Sequence variants of a minibinder against RimP

The target is ribosome maturation factor RimP from Helicobacter.

Target sequence: MLDKALEDELSALAIANGAKLYDASFVKEDGNLILRISFYKEGGVSLDFCTFMSNLISPLLDVKLADMENYYLEVSSPGIERILSTPNHFGLSKGERLSVKLLDKSIVEGILLSSDDKGFVIETKEGEKSFSYALCKKVKTAFDW

Starting binder sequence: RIFFRENFRMIVRPQPGGFAAVRIIGRRKGKLANIIEVVIPNDERLEATLEEYLRRADILMSQ

Backbone model:
């Protein structure tokens, strides 16, 4: 979990370059510590954009995280298959098809129409349905194959 | 599919919805290593896009 001030700086840098900070977190993969920073950009995130952002933020991270153990910096687009766990994730996923697992373990699928700090609305085959985040066990993107 | 090059490796993974994730892992620079991951369409143009990404990554990761 990143310090709030650092997240705010990353978000400001994203906005200054035509993007939005989607997520920034430490993860472990195959024994490696990775700082994963993903950006949302309309039209998608390019290789050149990610490289530019990586070079832009590396000096900031060197200063702010100087006492950290070694880690890999990853700059990426949000995953096609992903779990939505914060209001920001929902705000940046409008139009995506979601699978909503409720606390009673039932599953509802639909297209994300809108969201706010308390919940979100999806369009299902049976019409619009509204959910609070508190009633959801897990929300992820969904795909018809 | 993994592509090995002097300054990076590129890993391509299929994704749902007709997409592919392209992960480029550069050489370690000091404390940090550069990892970049983007999502592209997995269609008839995929091979041309991967060739372009290999050329671009050679340039970008050699700096």
């Amino acid at each position: 979990m990143l310090d709030k001030a650092l997240e705010d700086e990353l978000s400001a840098l994203a906005i200054a370059n035509g993007a939005k900070l989607y997520d920034a977190s430490f993860v472990k993969e195959d024994g490696n510590l990775i700082l994963r920073i993903s950006f949302y950009k309309e039209g998608g995130v390019s290789l050149d954009f990610c490289t530019f952002m990586s070079n832009l933020i590396s000096p900031l991270l060197d200063v702010k995280l100087a006492d950290m153990e070694n880690y890999y910096l990853e700059v990426s687009s949000p995953g096609i298959e992903r779990i939505l766990s914060t209001p920001n994730h929902f705000g940046l996923s409008k139009g995506e098809r979601l699978s909503v697992k409720l606390l009673d373990k039932s599953i509802v699928e639909g297209i994300l129409l809108s969201s706010d700090d308390k919940g979100f609305v999806i369009e299902t085959k049976e019409g619009e349905k509204s959910f609070s985040y508190a009633l959801c066990k897990k929300v992820k993107t969904a795909f018809d194959w | 599919r993994i592509f090995f090059r002097e300054n990076f490796r590129m890993i391509v993974r299929p994704q749902p919805g007709g997409f592919a994730a392209v992960r480029i892992i550069g050489r370690r620079k000091g404390k940090l290593a550069n990892i970049i991951e983007v999502v592209i369409p997995n269609d008839e143009r995929l091979e041309a896009t991967l060739e372009e990404y290999l050329r671009r990554a050679d340039i970008l990761m050699s700096q």

All structures and binding changes described here are computed predictions, not measurements.

1. In the binder, Met10 has no steady target contact, while loop residue Lys31 grazes target Asn70 and Tyr71 and its neighbour Leu32 rests on Tyr71. Is combining M10F, K31E and L32P predicted to improve binding, or is it a liability? It's a large predicted liability, and the starting design remains the parent sequence. No reliable binding arrangement emerges. Proline may distort the loop, and glutamate may be repelled by nearby target acids, but this step cannot separate the three mutations.

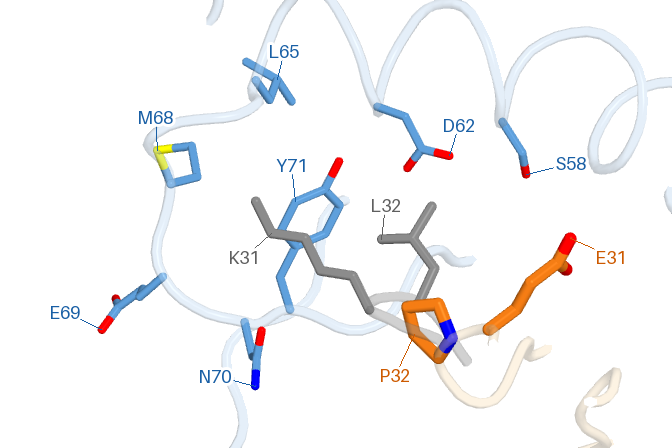
K31E and L32P, laid onto the parent's pose near target Asp62, Asn70 and Tyr71, with old side chains in gray, new ones in orange and target residues in blue. Only one of the repeated predictions is pictured each time, with dashes for its possible hydrogen bonds; the description keeps to bonds found in a majority of the models.

2. The binder's loop residue Gly17 skims target Phe143 and Trp145, and Ile36, in strand 4, sits against target Leu47, Cys50 and Thr51. Is the G17V, I36F variant worth synthesizing for tighter binding? No, it is predicted to bind worse. Its placement on the target is uncertain. An aromatic ring may crowd the target helix, or the loop may need glycine's flexibility.

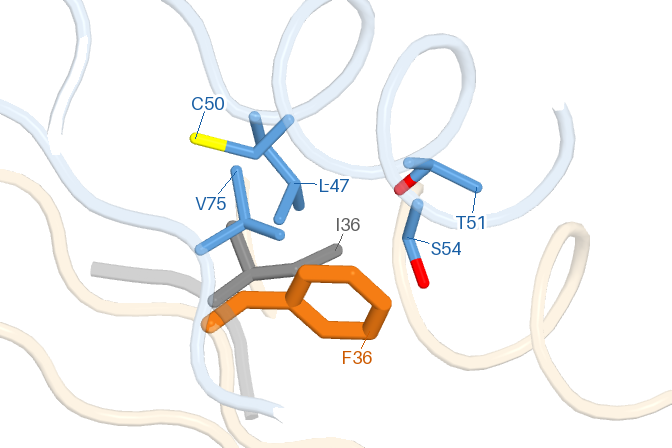
I36F beside target Leu47, Cys50 and Thr51.

3. Binder Leu32 leans on target Tyr71, and Val38, in strand 4, meets target Ser46. Is the version with L32F and V38S a better binder than the parent sequence? No, it is predicted to be far poorer, with no dependable complex to inspect. Serine has less nonpolar surface and favors strands less than valine, which may matter, though the bulkier loop residue could also be responsible.

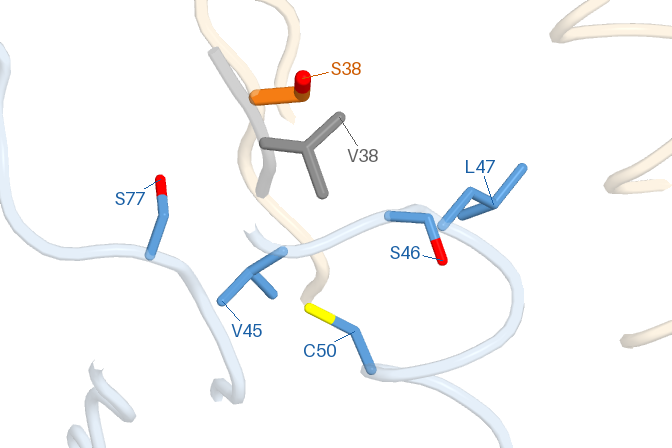
V38S near target Val45, Ser46 and Leu47.

4. Arg23, in binder strand 3, forms salt bridges with target Glu29 and Glu74. Binder Lys31 brushes target Asn70 and Tyr71, and Val39, in strand 4, touches target Ile80. Are R23Y, K31V and V39Y together expected to help binding or harm it? They do great harm in the prediction, leaving no trustworthy pose. Removing a positive charge from between two glutamates is a plausible cause, as is crowding by the larger Tyr39.

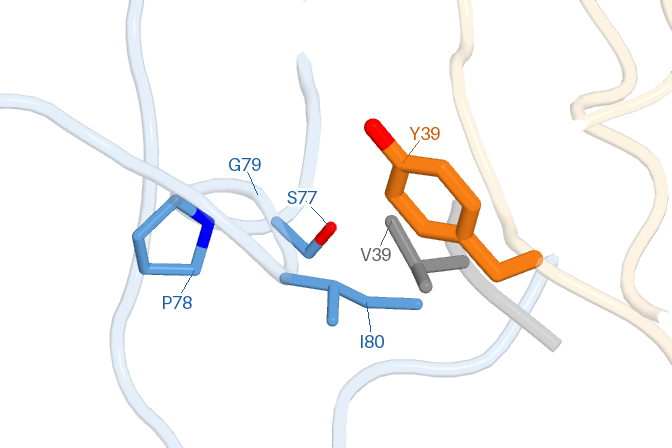
V39Y beside target Pro78, Gly79 and Ile80.

5. Arg56, in the binder's helix, makes a salt bridge with target Asp48. Is R56K worth making if the goal is tighter binding? Yes, likely so: predicted binding improves, and R56K enters the parent sequence. Lys56 keeps the salt bridge and also lies against target Leu47 and Asp48, while binder Gln15 and Pro16 gain contact with target Ile80. Lysine's slimmer tip may let it settle closer to the target helix while supplying the same charge.

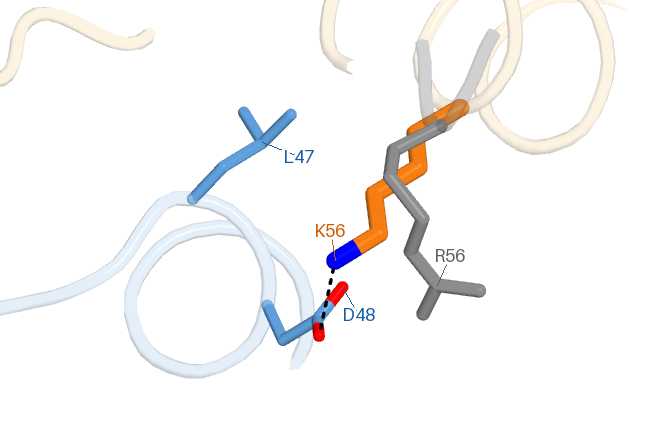
R56K with target Leu47 and Asp48.

6. Binder loop residue Arg28 touches target Tyr72, Ile36 covers target Leu47, Cys50 and Thr51, and helix residue Leu60 also meets Thr51. Do R28L, I36S and L60Q make a better binder than the parent sequence? No, the modelled binder is much poorer and cannot be placed reliably. Two nonpolar side chains facing the target helix become polar, which probably weakens that patch, though R28L may contribute.

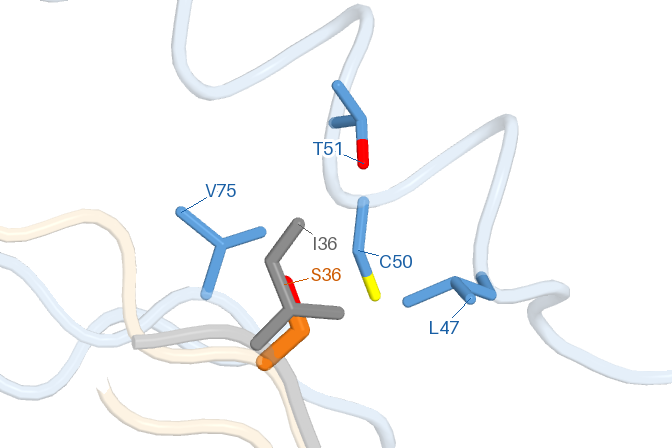
I36S facing target Leu47, Cys50, Thr51 and Val75.

7. Binder Arg23 pairs with target Glu29 and Glu74, but also lies near the like charge of target Arg36. Is R23Y alone predicted to improve binding, or is it a liability? It's a severe predicted liability, and no convincing complex forms. With the mutation isolated, the likely reading is that attraction to the glutamates outweighs any repulsion from Arg36, and neutral tyrosine cannot replace it.

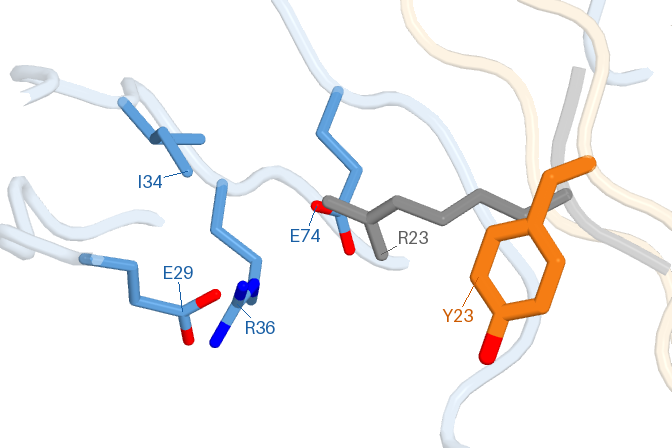
R23Y among target Glu29, Ile34, Arg36 and Glu74.

8. Gln15, in binder strand 2, contacts target Ile80. In the binder's loops, Ala33 rests on target Tyr72 and Asn42 has no lasting target partner. Is a variant with Q15F, A33P and N42D worth synthesizing? No, it is expected to bind far worse. Phe15 lies against target Gly79 and Ile80, Pro33 keeps Tyr72 and makes a backbone hydrogen bond to target Leu73, and Asp42 stays unengaged. However, the binder shifts, and its Pro16 loses target Ile80 and Phe143. The neighbouring Phe15 might force that shift, but its effect is not isolated.

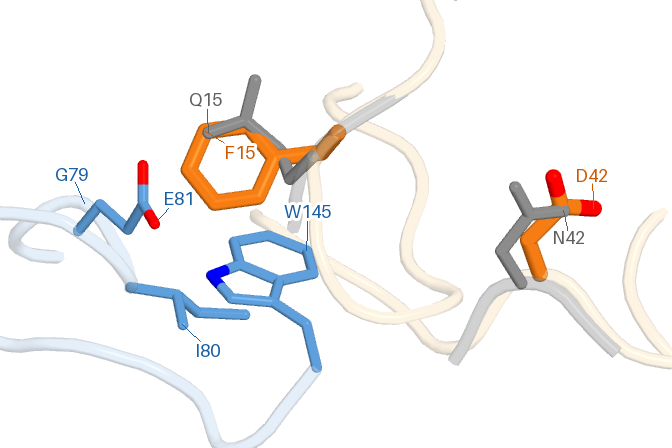
Q15F and N42D, shown with target Gly79, Ile80, Glu81 and Trp145.

9. On the binder's helix, Tyr53 and Lys56 both touch target Leu47, and Lys56 pairs with target Asp48. Does the Y53F, K56L version bind better than the parent sequence? No, its predicted binding is much weaker. Phe53 still meets Leu47, but Leu56 hardly reaches either target residue. Binder Gln15 and Pro16 also lose target Ile80, and binder Arg28 loses target Tyr72. The missing salt bridge is the likeliest cause, although the tyrosine hydroxyl disappears in the same step.

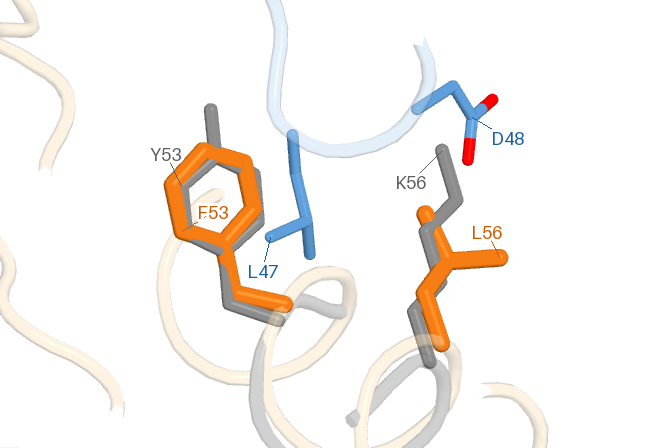
K56L and Y53F beside target Leu47 and Asp48.

10. Binder Ala33 contacts target Tyr72, Ile36 sits on the target helix around Cys50, and Lys56 bridges to target Asp48. Should A33S, I36L and K56E be expected to strengthen binding or weaken it? They weaken predicted binding greatly, and the pose becomes uncertain. Glu56 would put a negative charge beside Asp48, probably turning attraction into repulsion. Leucine's different branching at position 36 may add to the cost.

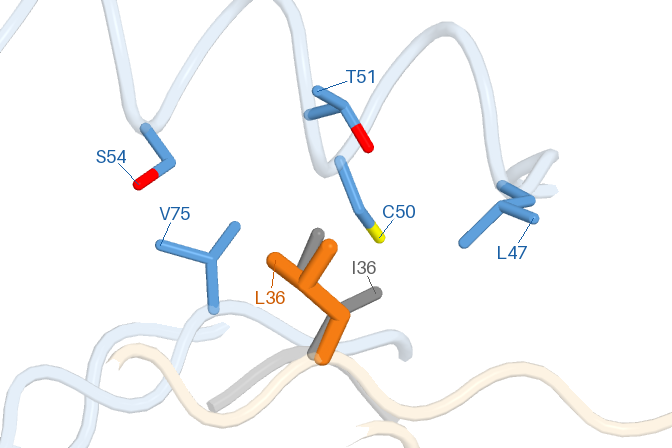
I36L near target Leu47, Cys50, Thr51 and Ser54.

11. Binder Ala33 lies against target Tyr72, and Leu60 against target Thr51. Is the A33E, L60V variant worth making for tighter binding? Probably not; predicted binding is about the same, so the parent sequence stays. Val60 retains Thr51, while Glu33 only grazes target Tyr72 and Leu73. Binder Lys31 gains a salt bridge to target Asp62 as binder Arg28 loses Tyr72, so gains and losses may cancel.

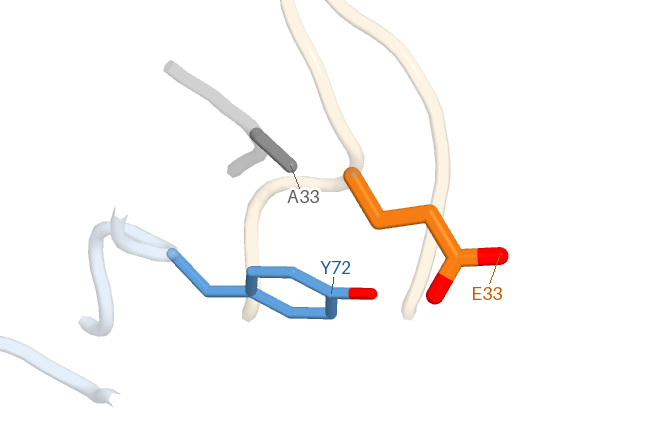
A33E next to target Tyr72.

12. In binder strand 4, Asn34 hydrogen-bonds to target Ser54 and Val39 touches target Ile80. Is the version with N34K and V39T a better binder than the parent sequence? Yes, it is predicted to be better, and both mutations carry forward. Lys34 hydrogen-bonds to target Asn55, and Thr39, shaped much like valine, keeps Ile80. Binder Lys31 and Ala33 gain backbone hydrogen bonds to target Tyr71, and Leu32 reaches target Leu73, although binder Gln15 and Arg28 lose their packing against Ile80 and Tyr72. The longer backbone pairing may explain the gain, which cannot be assigned to either mutation alone.

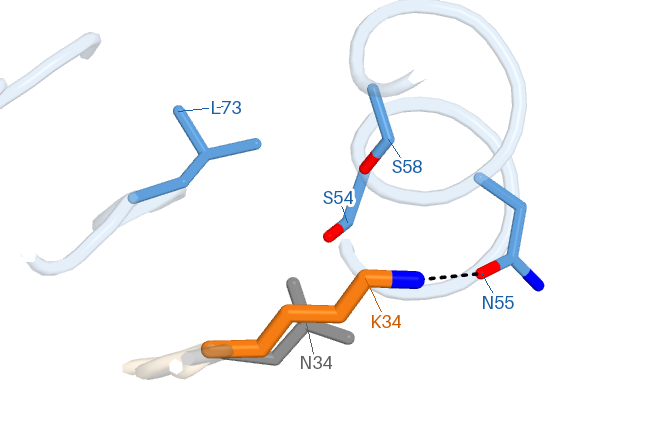
N34K with target Ser54, Asn55, Ser58 and Leu73.

13. Binder Gln15 now only skims target Ile80, Glu81 and Trp145, while Tyr53 rests on target Leu47. Are Q15L and Y53M predicted to improve binding, or are they a liability? They're a major liability in the model. Leu15 contacts Ile80, and binder Met53 and Leu60 contact Leu47. Yet binder Pro16 loses Trp145, Thr39 loses Ile80 and Lys56 loses Leu47. The new nonpolar side chains may gain their contacts at the expense of their neighbours' fit.

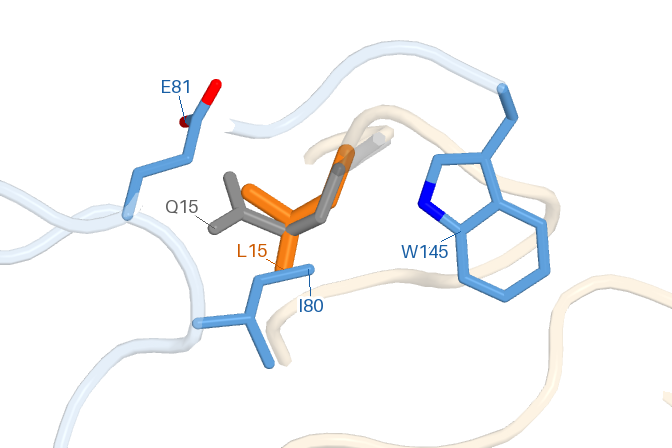
Q15L near target Ile80, Glu81 and Trp145.

14. Phe19, in binder strand 3, lies on target Ile80. Binder Lys31 hydrogen-bonds to the backbone of target Ala66 and Met68 and pairs its own backbone with target Tyr71. Is the F19R, K31F variant worth synthesizing? No, its computed binding is far worse. Arg19 still touches Ile80, Phe31 meets target Asp62, and binder Ile35 gains target Ile34. However, the Lys31 hydrogen bonds vanish, along with those from binder Arg28 and Ala33 to Tyr71, and Leu32 leaves target Leu73. A loosened loop is a likely cause, and charged arginine may also suit nonpolar Ile80 poorly.

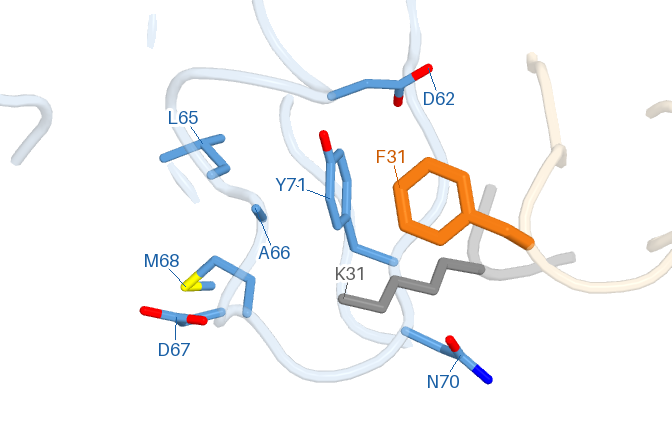
K31F beside target Asp62, Ala66, Met68 and Tyr71.

15. In the current parent sequence, binder Arg23 forms a salt bridge with target Glu74 and remains near target Arg36. Does R23Y give a better binder in this background? No, it is again predicted to be far poorer. Tyr23 makes no stable target contact, and binder Pro16 loses target Phe143, although binder Glu37 gains target Ser76. The repeated loss suggests that this position needs its charge pairing.

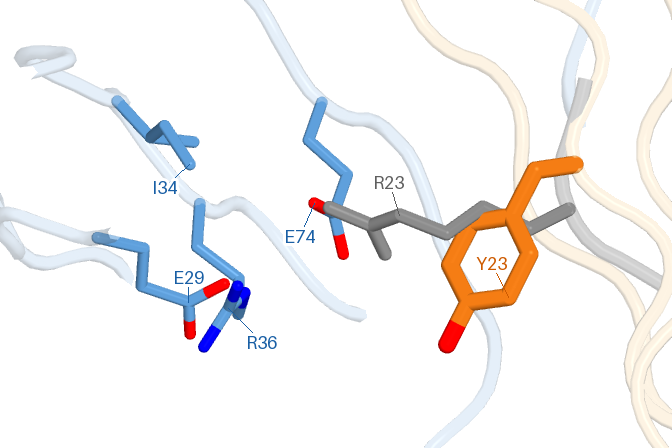
R23Y with target Glu29, Arg36 and Glu74.

16. Binder Ala33 touches target Tyr72 and pairs with the backbone of target Tyr71 and Leu73, while Lys34 hydrogen-bonds to target Asn55. Glu37, in binder strand 4, pairs with the backbone of target Val75 and Ser77, its charge close to target Glu74. Are A33P, K34L and E37T expected to improve binding, or are they a liability? They improve predicted binding, and all three are kept. Thr37 preserves the backbone pairing and hydrogen-bonds to Glu74, and Leu34 nestles against target Ser54 and Leu73. Pro33, lacking an amide hydrogen, loses the Tyr71 bond but keeps Tyr72 and Leu73. Nearby, binder Arg28 trades target Asn70 and Tyr71 for Asn55, Lys31 loses target Ala66, and Leu32 and Ile35 gain target Leu61 and Ile34, respectively. Relief of charge repulsion and added nonpolar contact are plausible reasons, though no mutation is tested alone.

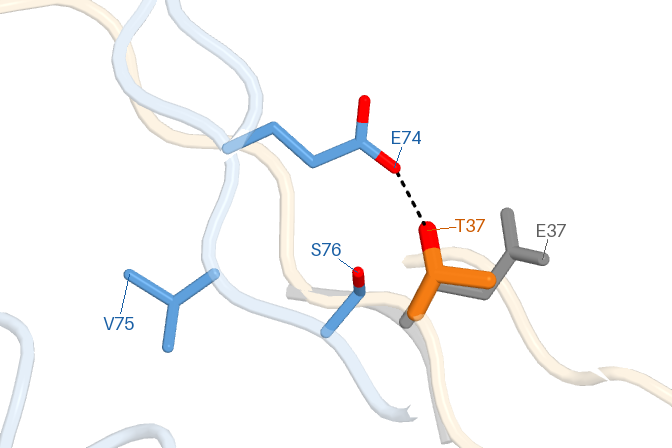
E37T alongside target Glu74, Val75 and Ser76.

The best design overall comes from step 16 and is predicted to bind far better than the start, from which it differs by A33P, N34L, E37T, V39T and R56K.

Final binder sequence: RIFFRENFRMIVRPQPGGFAAVRIIGRRKGKLPLIITVTIPNDERLEATLEEYLRKADILMSQ

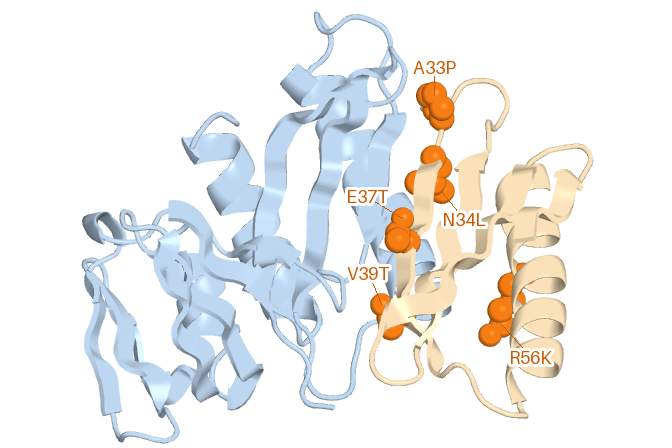
The whole final complex, with the target in pale blue, the binder in pale orange and side chains that differ from the start as orange spheres.

What does this target want from a binder? The predictions favor a backbone that pairs with target Leu73, Val75 and Ser77 through binder positions 33, 35 and 37, supported by nonpolar side chains at 32, 34 and 35. Near target Glu29 and Glu74, they favor arginine at 23 and, less certainly, a neutral hydrogen-bonding residue such as threonine at 37. Along the target helix, lysine at 56 does better than arginine opposite Asp48, while binder Ile24, Ile36, Tyr53 and Leu60 cover the patch formed by target Leu47, Cys50 and Thr51. Binder Phe19 and a compact Thr39 meet target Ile80, and binder Pro16 meets target Glu81 and Phe143.

The clearest mutation to avoid is R23Y. Evidence from combined mutations also argues against removing the positive charge at 56, replacing Ile36 or Tyr53, altering Lys31 or Leu32, and putting large nonpolar residues at 15. Those warnings are less certain: A33P appears both in a variant with much weaker predicted binding and in the best design, so a mutation cannot be judged solely by the group it arrives in.